Our starting design was an antibody Fv, modelled against CadC, the cadmium resistance transcriptional regulatory protein of Alkalihalophilus pseudofirmus.

The target sequence: MNKKDTCEIFCYDEEKVNRIQGDLKTIDIVSVAQMLKAIADENRAKITYALCQDEELCVCDIANIIGITVANASHHLRTLHKQGIVRYRKEGKLAFYSLDDEHIRQIMMIVLEHKKEVNVNV

The starting heavy and light chains: VH: QVQLVQSGAEVKKPGASVKVSCKASGYTFDNTFMNWMRQAPGQGLEWMGWIFTLFEDPKYADKFQGRVTFTLDTSISTAYMELSRLRSDDTAVYYCARYDDSGSLVIAYWGQGTLVTVSS VL: DVVMTQSPLSLPVTLGQPASISCRSSQSLVSSRGITYLHWYLQKPGQSPQLLIYKASNRASGVPDRFSGSGSGTDFTLKISRVEAEDVGVYYCMQDLGAVGTFGQGTKLEIK

Every structure and outcome here was computed rather than measured, with binding judged from predicted complexes. Numbering runs sequentially along each chain.

The antibody sat across two features of the target: a helix carrying Ser74, Arg78 and His81, and a hairpin running from Tyr88 to Tyr97, with Lys90 and Lys93 near its tip. Heavy-chain Asp30, Asn31 and Leu54 met the helix, while heavy-chain Phe55 bridged helix and hairpin. Heavy-chain Phe33, Trp50, Phe52 and Tyr99 laid their rings against the hairpin, and light-chain Ser31 and Tyr37 hydrogen-bonded to target Glu91.

## Design 1

We begin with heavy-chain Phe33Asp and Tyr99Asn. Both rings had rested against target Lys90 and Lys93, and the tyrosine had hydrogen-bonded to target Lys90 and Gly92. Note that the pair weakened predicted affinity. The aspartate formed salt bridges to both lysines, while the asparagine reached only target Lys93. Charge pairing apparently could not repay the lost aromatic contacts.

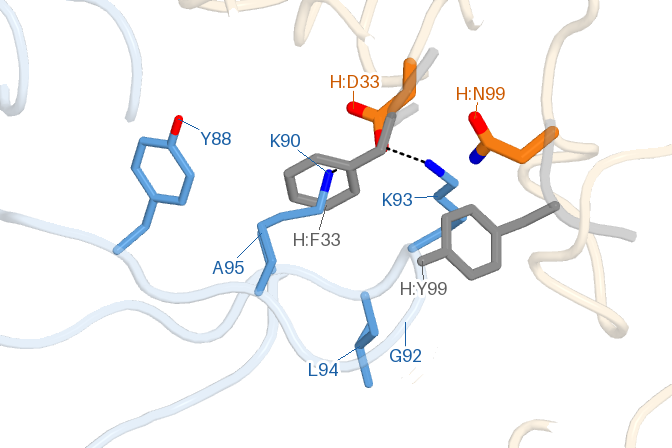
Heavy-chain Phe33Asp and Tyr99Asn, with old side chains gray, new ones orange, and target residues including Lys90 and Lys93 blue. Dashes in these pictures mark polar contacts in a single prediction; the text counts only contacts that most of the models share.

## Design 2

Heavy-chain Phe33Asp came next with heavy-chain Trp50Phe; both original rings had touched target Tyr88 and Lys90. The predicted affinity trailed that of the parent sequence, our best so far, by a wide margin. No reliable pose emerged, so damage to the aromatic cluster is only a guess.

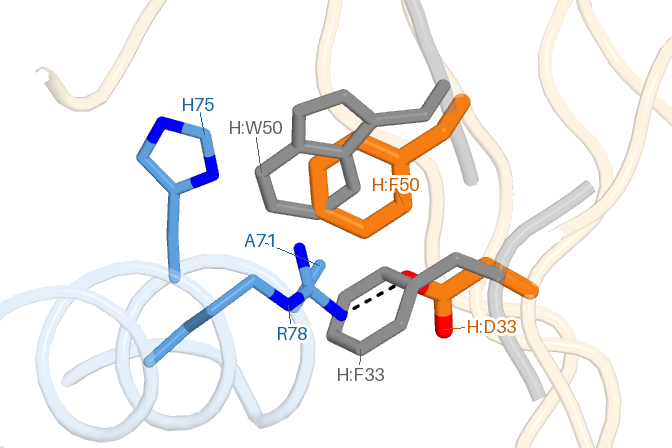
Heavy-chain Phe33Asp and Trp50Phe, the old binder overlaid on the new pose, with target Ala71, His75 and Arg78.

## Design 3

Heavy-chain Leu105Gly removed a side chain lying against target Lys93 and Leu94, and light-chain Gly101Pro changed a position without steady contact. The variant behaved as a compromised binder in the prediction. The new glycine only grazed target Lys93. Either lost packing or a proline-stiffened loop could have been responsible.

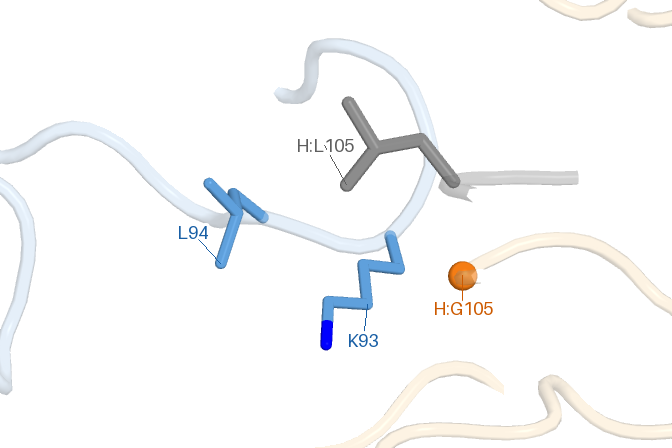
Heavy-chain Leu105Gly beside target Lys93 and Leu94.

## Design 4

Heavy-chain Asn31Glu replaced a hydrogen-bond partner of target Ser74, and light-chain Val100Thr lay off the contact surface. In their presence, predicted binding appeared essentially unaffected. The glutamate kept that bond, added one to target Tyr97 and touched target Val59, but these contacts brought no evident gain. The starting design remained the parent sequence.

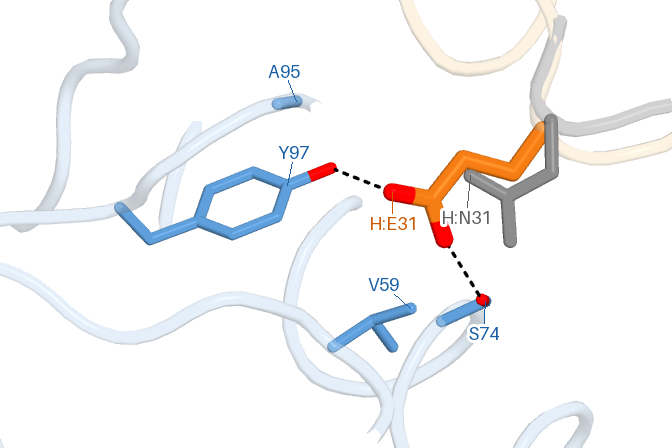
Heavy-chain Asn31Glu with target Val59, Ser74 and Tyr97.

## Design 5

Heavy-chain Asp30Glu lengthened an acid paired with target Arg78, alongside light-chain Ala99Ser at a noncontacting position. Against the parent sequence, the predicted advantage went to the variant, and both replacements were carried forward. The salt bridge persisted, and another appeared between light-chain Asp96 and target Lys90. Longer reach or a subtle loop adjustment may have helped.

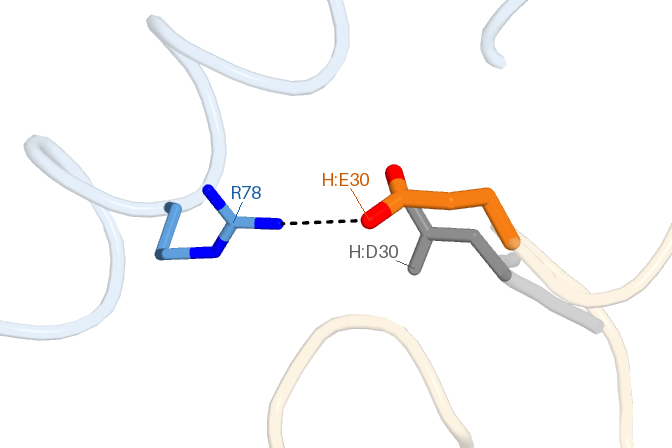
Heavy-chain Asp30Glu beside target Arg78.

## Design 6

Heavy-chain Asn31Glu returned with heavy-chain Leu105Glu; the old residues had contacted target Ser74 and Lys93, respectively. Note that this pair improved predicted affinity and joined the parent sequence. Heavy-chain Glu31 touched target Val59 and hydrogen-bonded to target Tyr97, and heavy-chain Glu105 lay against target Lys93, although heavy-chain Glu30 lost its salt bridge. Extra negative charge plausibly suited this basic surface.

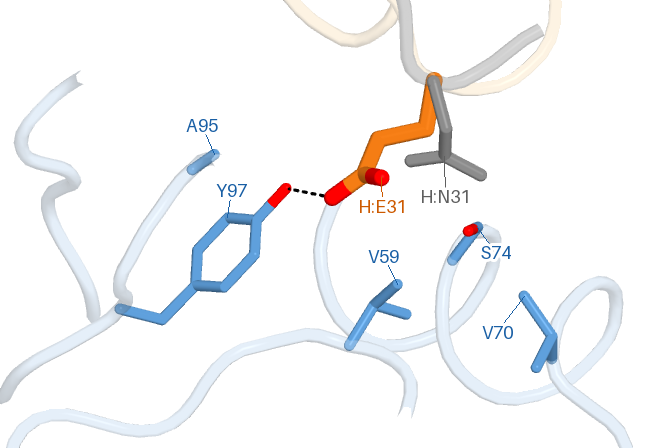
Heavy-chain Asn31Glu among target Val59, Ser74 and Tyr97.

## Design 7

Heavy-chain Glu31Asn took back the residue contacting target Val59 and Tyr97, while heavy-chain Pro58Ala changed one with no steady partner. The computed affinity probably trailed that of the parent sequence. The asparagine returned to target Ser74, and heavy-chain Phe52 lost contact with target Tyr97. Looser packing around that tyrosine may have mattered, as may losing the proline.

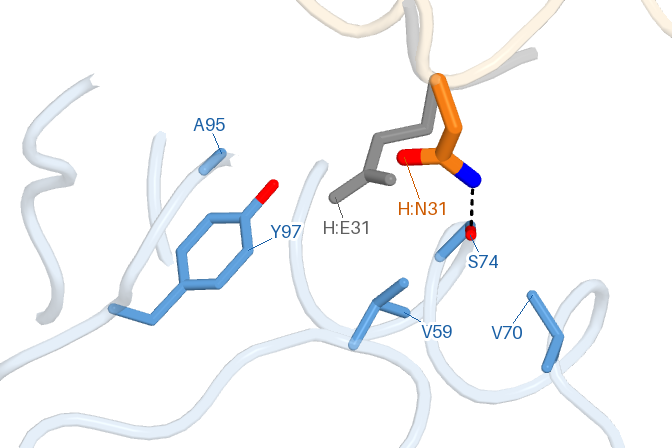
Heavy-chain Glu31Asn among target Val59, Ser74 and Tyr97.

## Design 8

Here heavy-chain Phe33Asp accompanied light-chain Arg33Trp. The phenylalanine had spanned the hairpin, and the arginine had paired with target Glu91 and leaned on target Phe96. The variant was modelled as a severely compromised binder. Its placement was too uncertain to interpret, though every design carrying heavy-chain Phe33Asp had now lost ground.

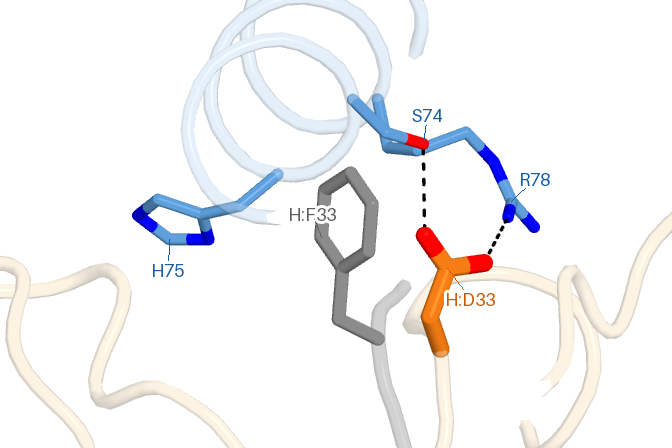
Heavy-chain Phe33Asp, the old binder overlaid on the new pose, with target Ser74, His75 and Arg78.

## Design 9

Heavy-chain Leu54Glu changed a residue nestled against target Ser74 and Arg78, and heavy-chain Glu105Asp shortened one against target Lys93. In their presence, predicted binding appeared greatly diminished. Yet the glutamate formed a salt bridge with target Arg78, and the aspartate bonded to the target Lys93 backbone. Packing lost elsewhere, on target Tyr88 and Tyr97, may have outweighed both.

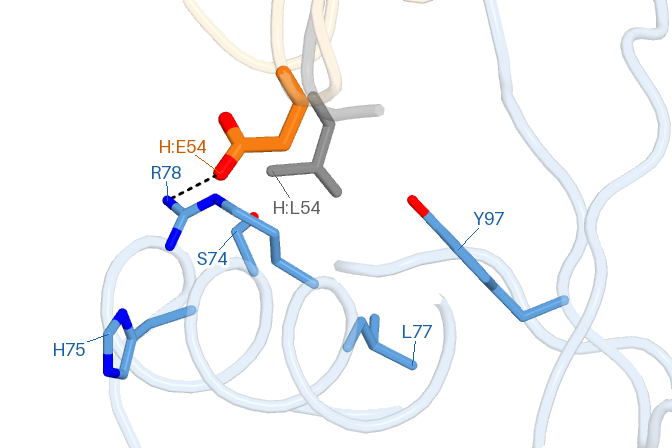
Heavy-chain Leu54Glu with target Ser74, Leu77 and Arg78.

## Design 10

Heavy-chain Trp50Tyr shrank a ring touching target Tyr88 and Lys90, and light-chain Ser31His enlarged a hydrogen-bond partner of target Glu91. The predicted advantage went to the parent sequence. The tyrosine reached only target Lys90, and the histidine lost the hydrogen bond, suggesting a poorer fit at one or both sites.

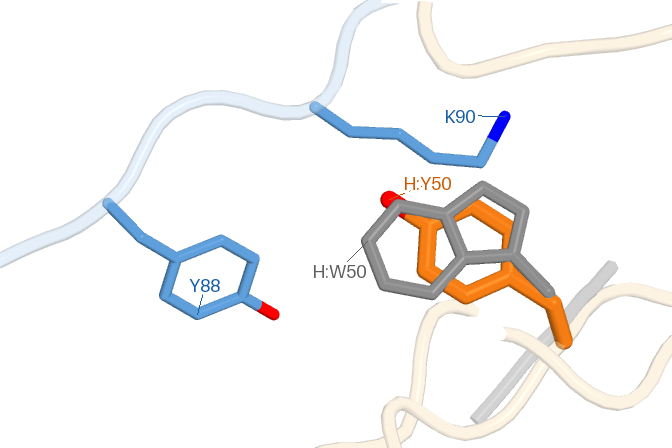
Heavy-chain Trp50Tyr beside target Tyr88 and Lys90.

## Design 11

Heavy-chain Glu31Asn, at the contact with target Val59 and Tyr97, was now combined with light-chain Gly101Pro, where the glycine had no regular partner. Note that predicted affinity weakened sharply. There was no dependable pose to explain why, but each replacement had already appeared in a design that fared, or probably fared, worse.

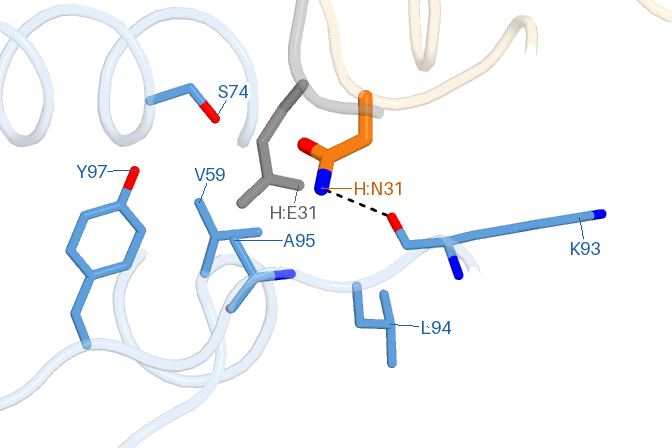
Heavy-chain Glu31Asn with target residues including Val59, Ser74 and Tyr97.

## Design 12

Heavy-chain Glu30Asp shortened a residue that only brushed the target helix, and heavy-chain Glu105Gly removed a side chain resting on target Lys93. The expected affinity roughly equalled that of the parent sequence, which was retained. The aspartate made no lasting contact and the glycine hardly any, so neither glutamate seemed essential in this background.

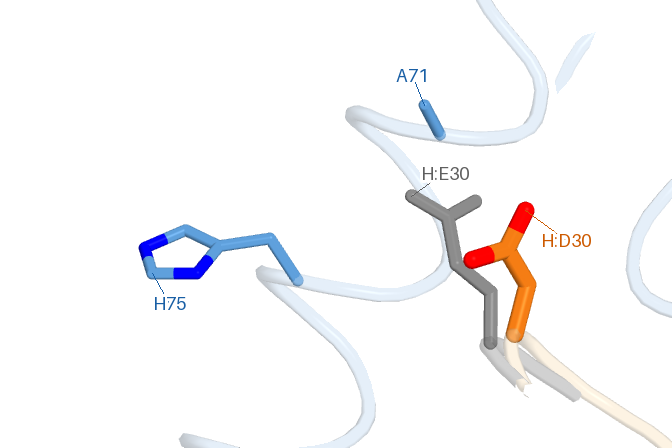
Heavy-chain Glu30Asp with target Ala71 and His75.

## Design 13

Heavy-chain Leu54Ile reshaped the contact with target Ser74 and Arg78, while light-chain Asp96Ile replaced an acid skimming target Lys90 and Gly92. The variant behaved computationally as a far poorer binder, without a trustworthy pose. Branching close to the backbone, or lost charge near the lysine, might have been the cost.

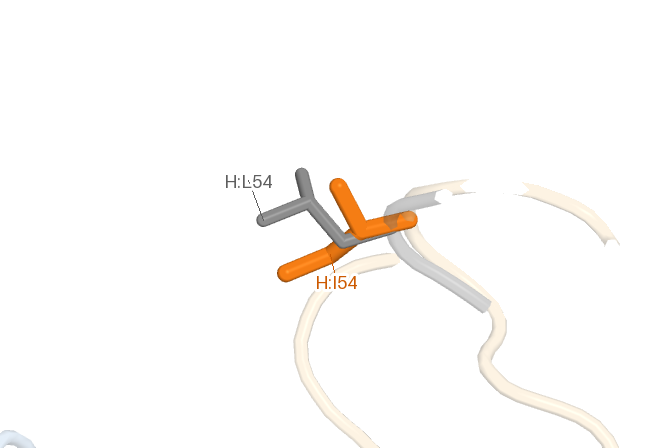
Heavy-chain Leu54Ile, the old binder overlaid on the new pose, with no target residue near enough to draw.

## Design 14

Heavy-chain Ser104Asp and light-chain Gly101Asp put acids at two positions that had lacked steady contacts. In their presence, predicted binding appeared slightly enhanced, and both entered the parent sequence. Light-chain Asp101 formed a salt bridge with target Lys90, while heavy-chain Asp104 found no partner. Adding that bridge without sacrificing a ring is the likely explanation, though neither replacement was tested alone.

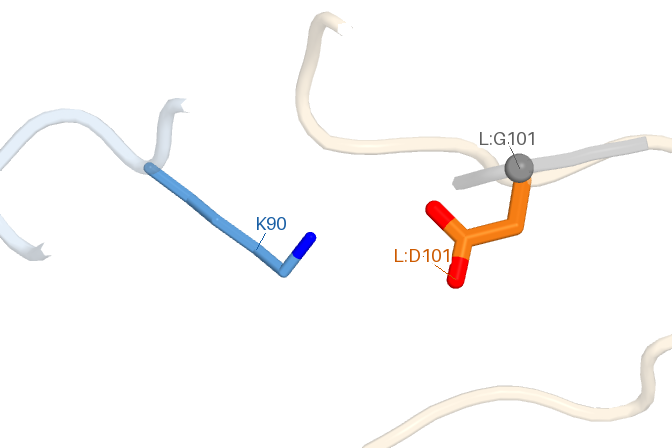
Light-chain Gly101Asp beside target Lys90.

## Design 15

Heavy-chain Tyr99Pro removed the ring covering target Lys90, Gly92 and Lys93, and light-chain Gly98Thr replaced a glycine just brushing target Lys90. The predicted advantage lay with the parent sequence. The threonine gained a backbone hydrogen bond to target Lys90, but the proline touched only target Lys93. Heavy-chain Asp100 and Asp101 lost their backbone bonds to target Lys93, suggesting a distorted loop.

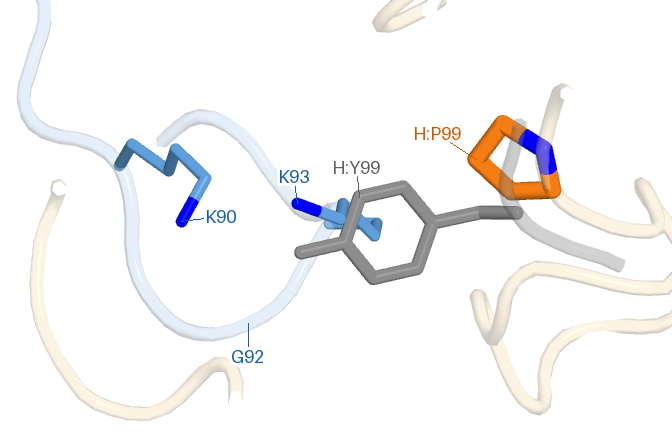
Heavy-chain Tyr99Pro with target Lys90, Gly92 and Lys93.

## Design 16

Heavy-chain Asp57Trp replaced a hydrogen-bond partner of target Tyr88, and heavy-chain Tyr99Gln replaced the ring at the hairpin tip. Note that predicted affinity fell greatly. The tryptophan lay against target His81 and Tyr88 without that bond, and the glutamine engaged only target Lys93. Added bulk, lost hydrogen bonds and the missing ring could all have contributed.

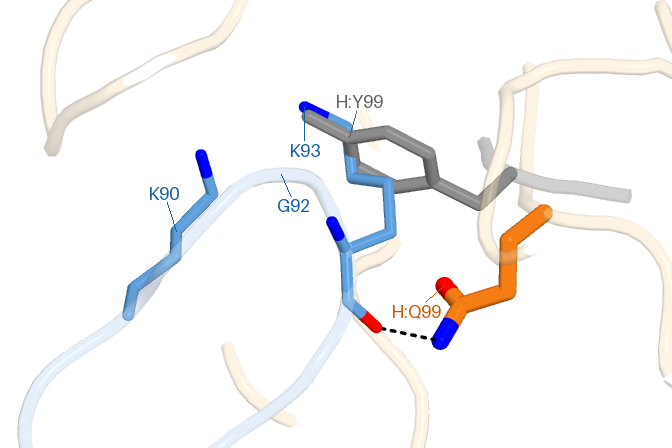
Heavy-chain Tyr99Gln with target Lys90, Gly92 and Lys93.

## Design 17

Heavy-chain Tyr99His changed the same hairpin contact, together with heavy-chain Val106Thr at a noncontacting position. The predicted affinity about equalled that of the parent sequence, which stayed in place. The histidine touched only target Lys93, much as asparagine and proline had, so its contacts do not explain the tie. Perhaps aromatic character sufficed, or new hydrogen bonds elsewhere, to target His75 and Glu56, compensated.

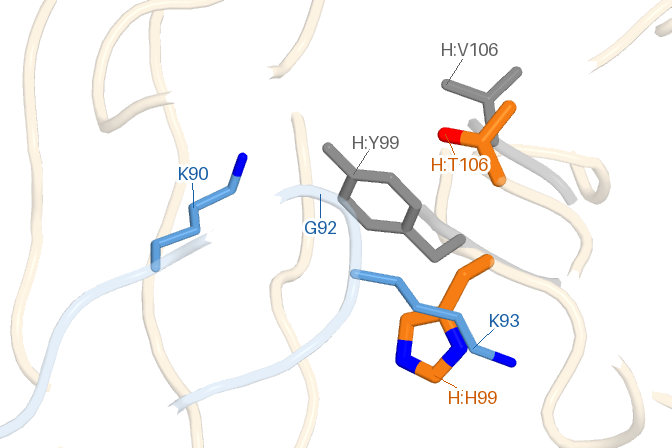
Heavy-chain Tyr99His and Val106Thr with target Lys90, Gly92 and Lys93.

## Design 18

Heavy-chain Phe52Ile replaced a ring set against target Tyr88, Ala95 and Tyr97, and light-chain Arg33Leu replaced the partner of target Glu91 and Phe96. In their presence, modelled binding appeared greatly diminished. The isoleucine kept only target Tyr88 and the leucine lost contact, which probably loosened the hold on both hairpin strands.

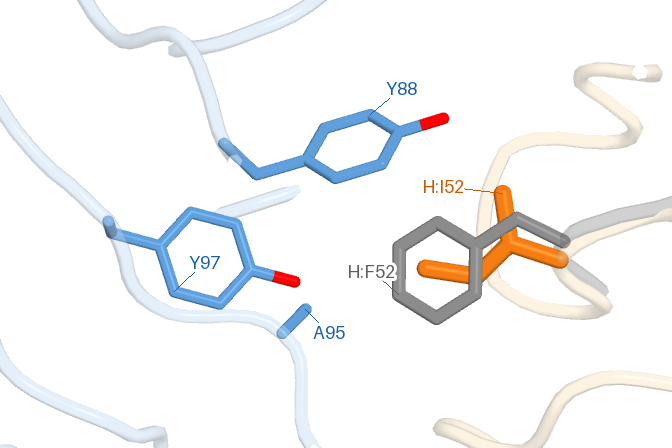
Heavy-chain Phe52Ile with target Tyr88, Ala95 and Tyr97.

## Design 19

Heavy-chain Phe52Ile removed that ring again, now with light-chain Leu97Ala, where the leucine had only skimmed the hairpin tip. The predicted advantage went to the parent sequence. The alanine stayed marginal and the isoleucine again reached only target Tyr88, while heavy-chain Phe33, Phe55 and Asp57 each lost some packing. Those same losses in both designs suggest that the ring supported its neighbours.

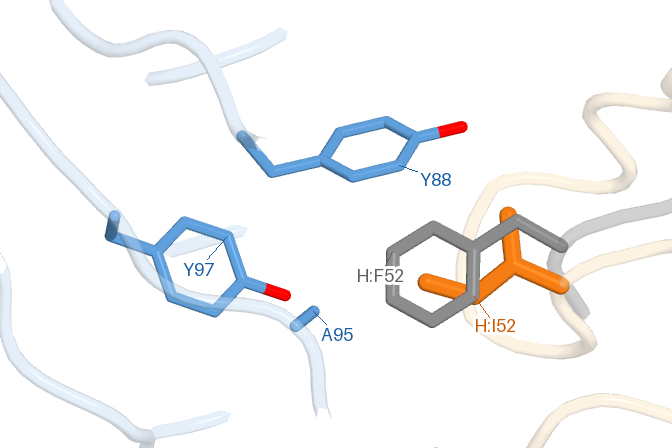
Heavy-chain Phe52Ile beside target Tyr88, Ala95 and Tyr97.

## What the predictions favored

The best overall was design 14, predicted to bind far better than the start. It carried heavy-chain Asp30Glu, Asn31Glu, Ser104Asp and Leu105Glu, with light-chain Ala99Ser and Gly101Asp, and its interface was modelled with confidence.

Its sequence: VH: QVQLVQSGAEVKKPGASVKVSCKASGYTFEETFMNWMRQAPGQGLEWMGWIFTLFEDPKYADKFQGRVTFTLDTSISTAYMELSRLRSDDTAVYYCARYDDSGDEVIAYWGQGTLVTVSS VL: DVVMTQSPLSLPVTLGQPASISCRSSQSLVSSRGITYLHWYLQKPGQSPQLLIYKASNRASGVPDRFSGSGSGTDFTLKISRVEAEDVGVYYCMQDLGSVDTFGQGTKLEIK

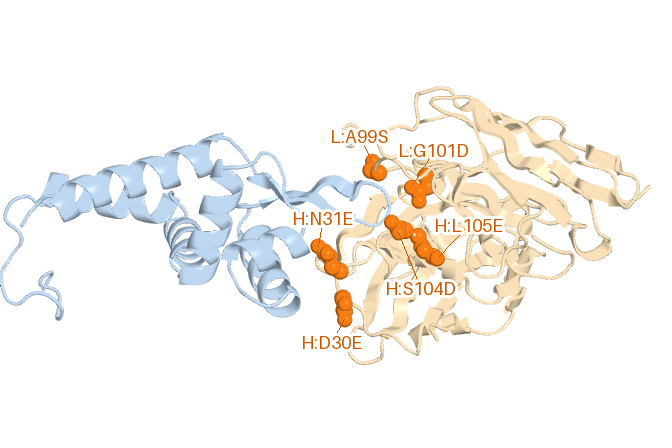
The whole final complex, with the target pale blue, the binder pale orange, and side chains that differ from the start as orange spheres.

So what did this target want? Replacements always came in pairs, so lessons about single positions remain inferences. The predictions favored an aromatic core of heavy-chain Phe33, Trp50, Phe52 and Tyr99 over the hairpin, with histidine tolerated at the last position. Such rings suit the long hydrocarbon stems of lysines as well as the target's tyrosines. Heavy-chain Leu54 and the never-varied heavy-chain Phe55 supplied nonpolar packing against the helix.

Around that core, the predictions favored polar partners: heavy-chain Glu31 for target Tyr97, heavy-chain Asp57 for target Tyr88, light-chain Ser31, Arg33 and Tyr37 for target Glu91, and light-chain Asp96 and Asp101 for target Gly92 and Lys90, respectively. Heavy-chain positions 30 and 105 seemed more forgiving.

They disfavored designs with proline at heavy-chain 99 or light-chain 101, isoleucine at heavy-chain 52 or 54, or hydrophobic residues in place of those polar partners. Above all, they favored adding acids around the rim while keeping them out of heavy-chain positions 33 and 54, where even new salt bridges came with weaker predicted binding.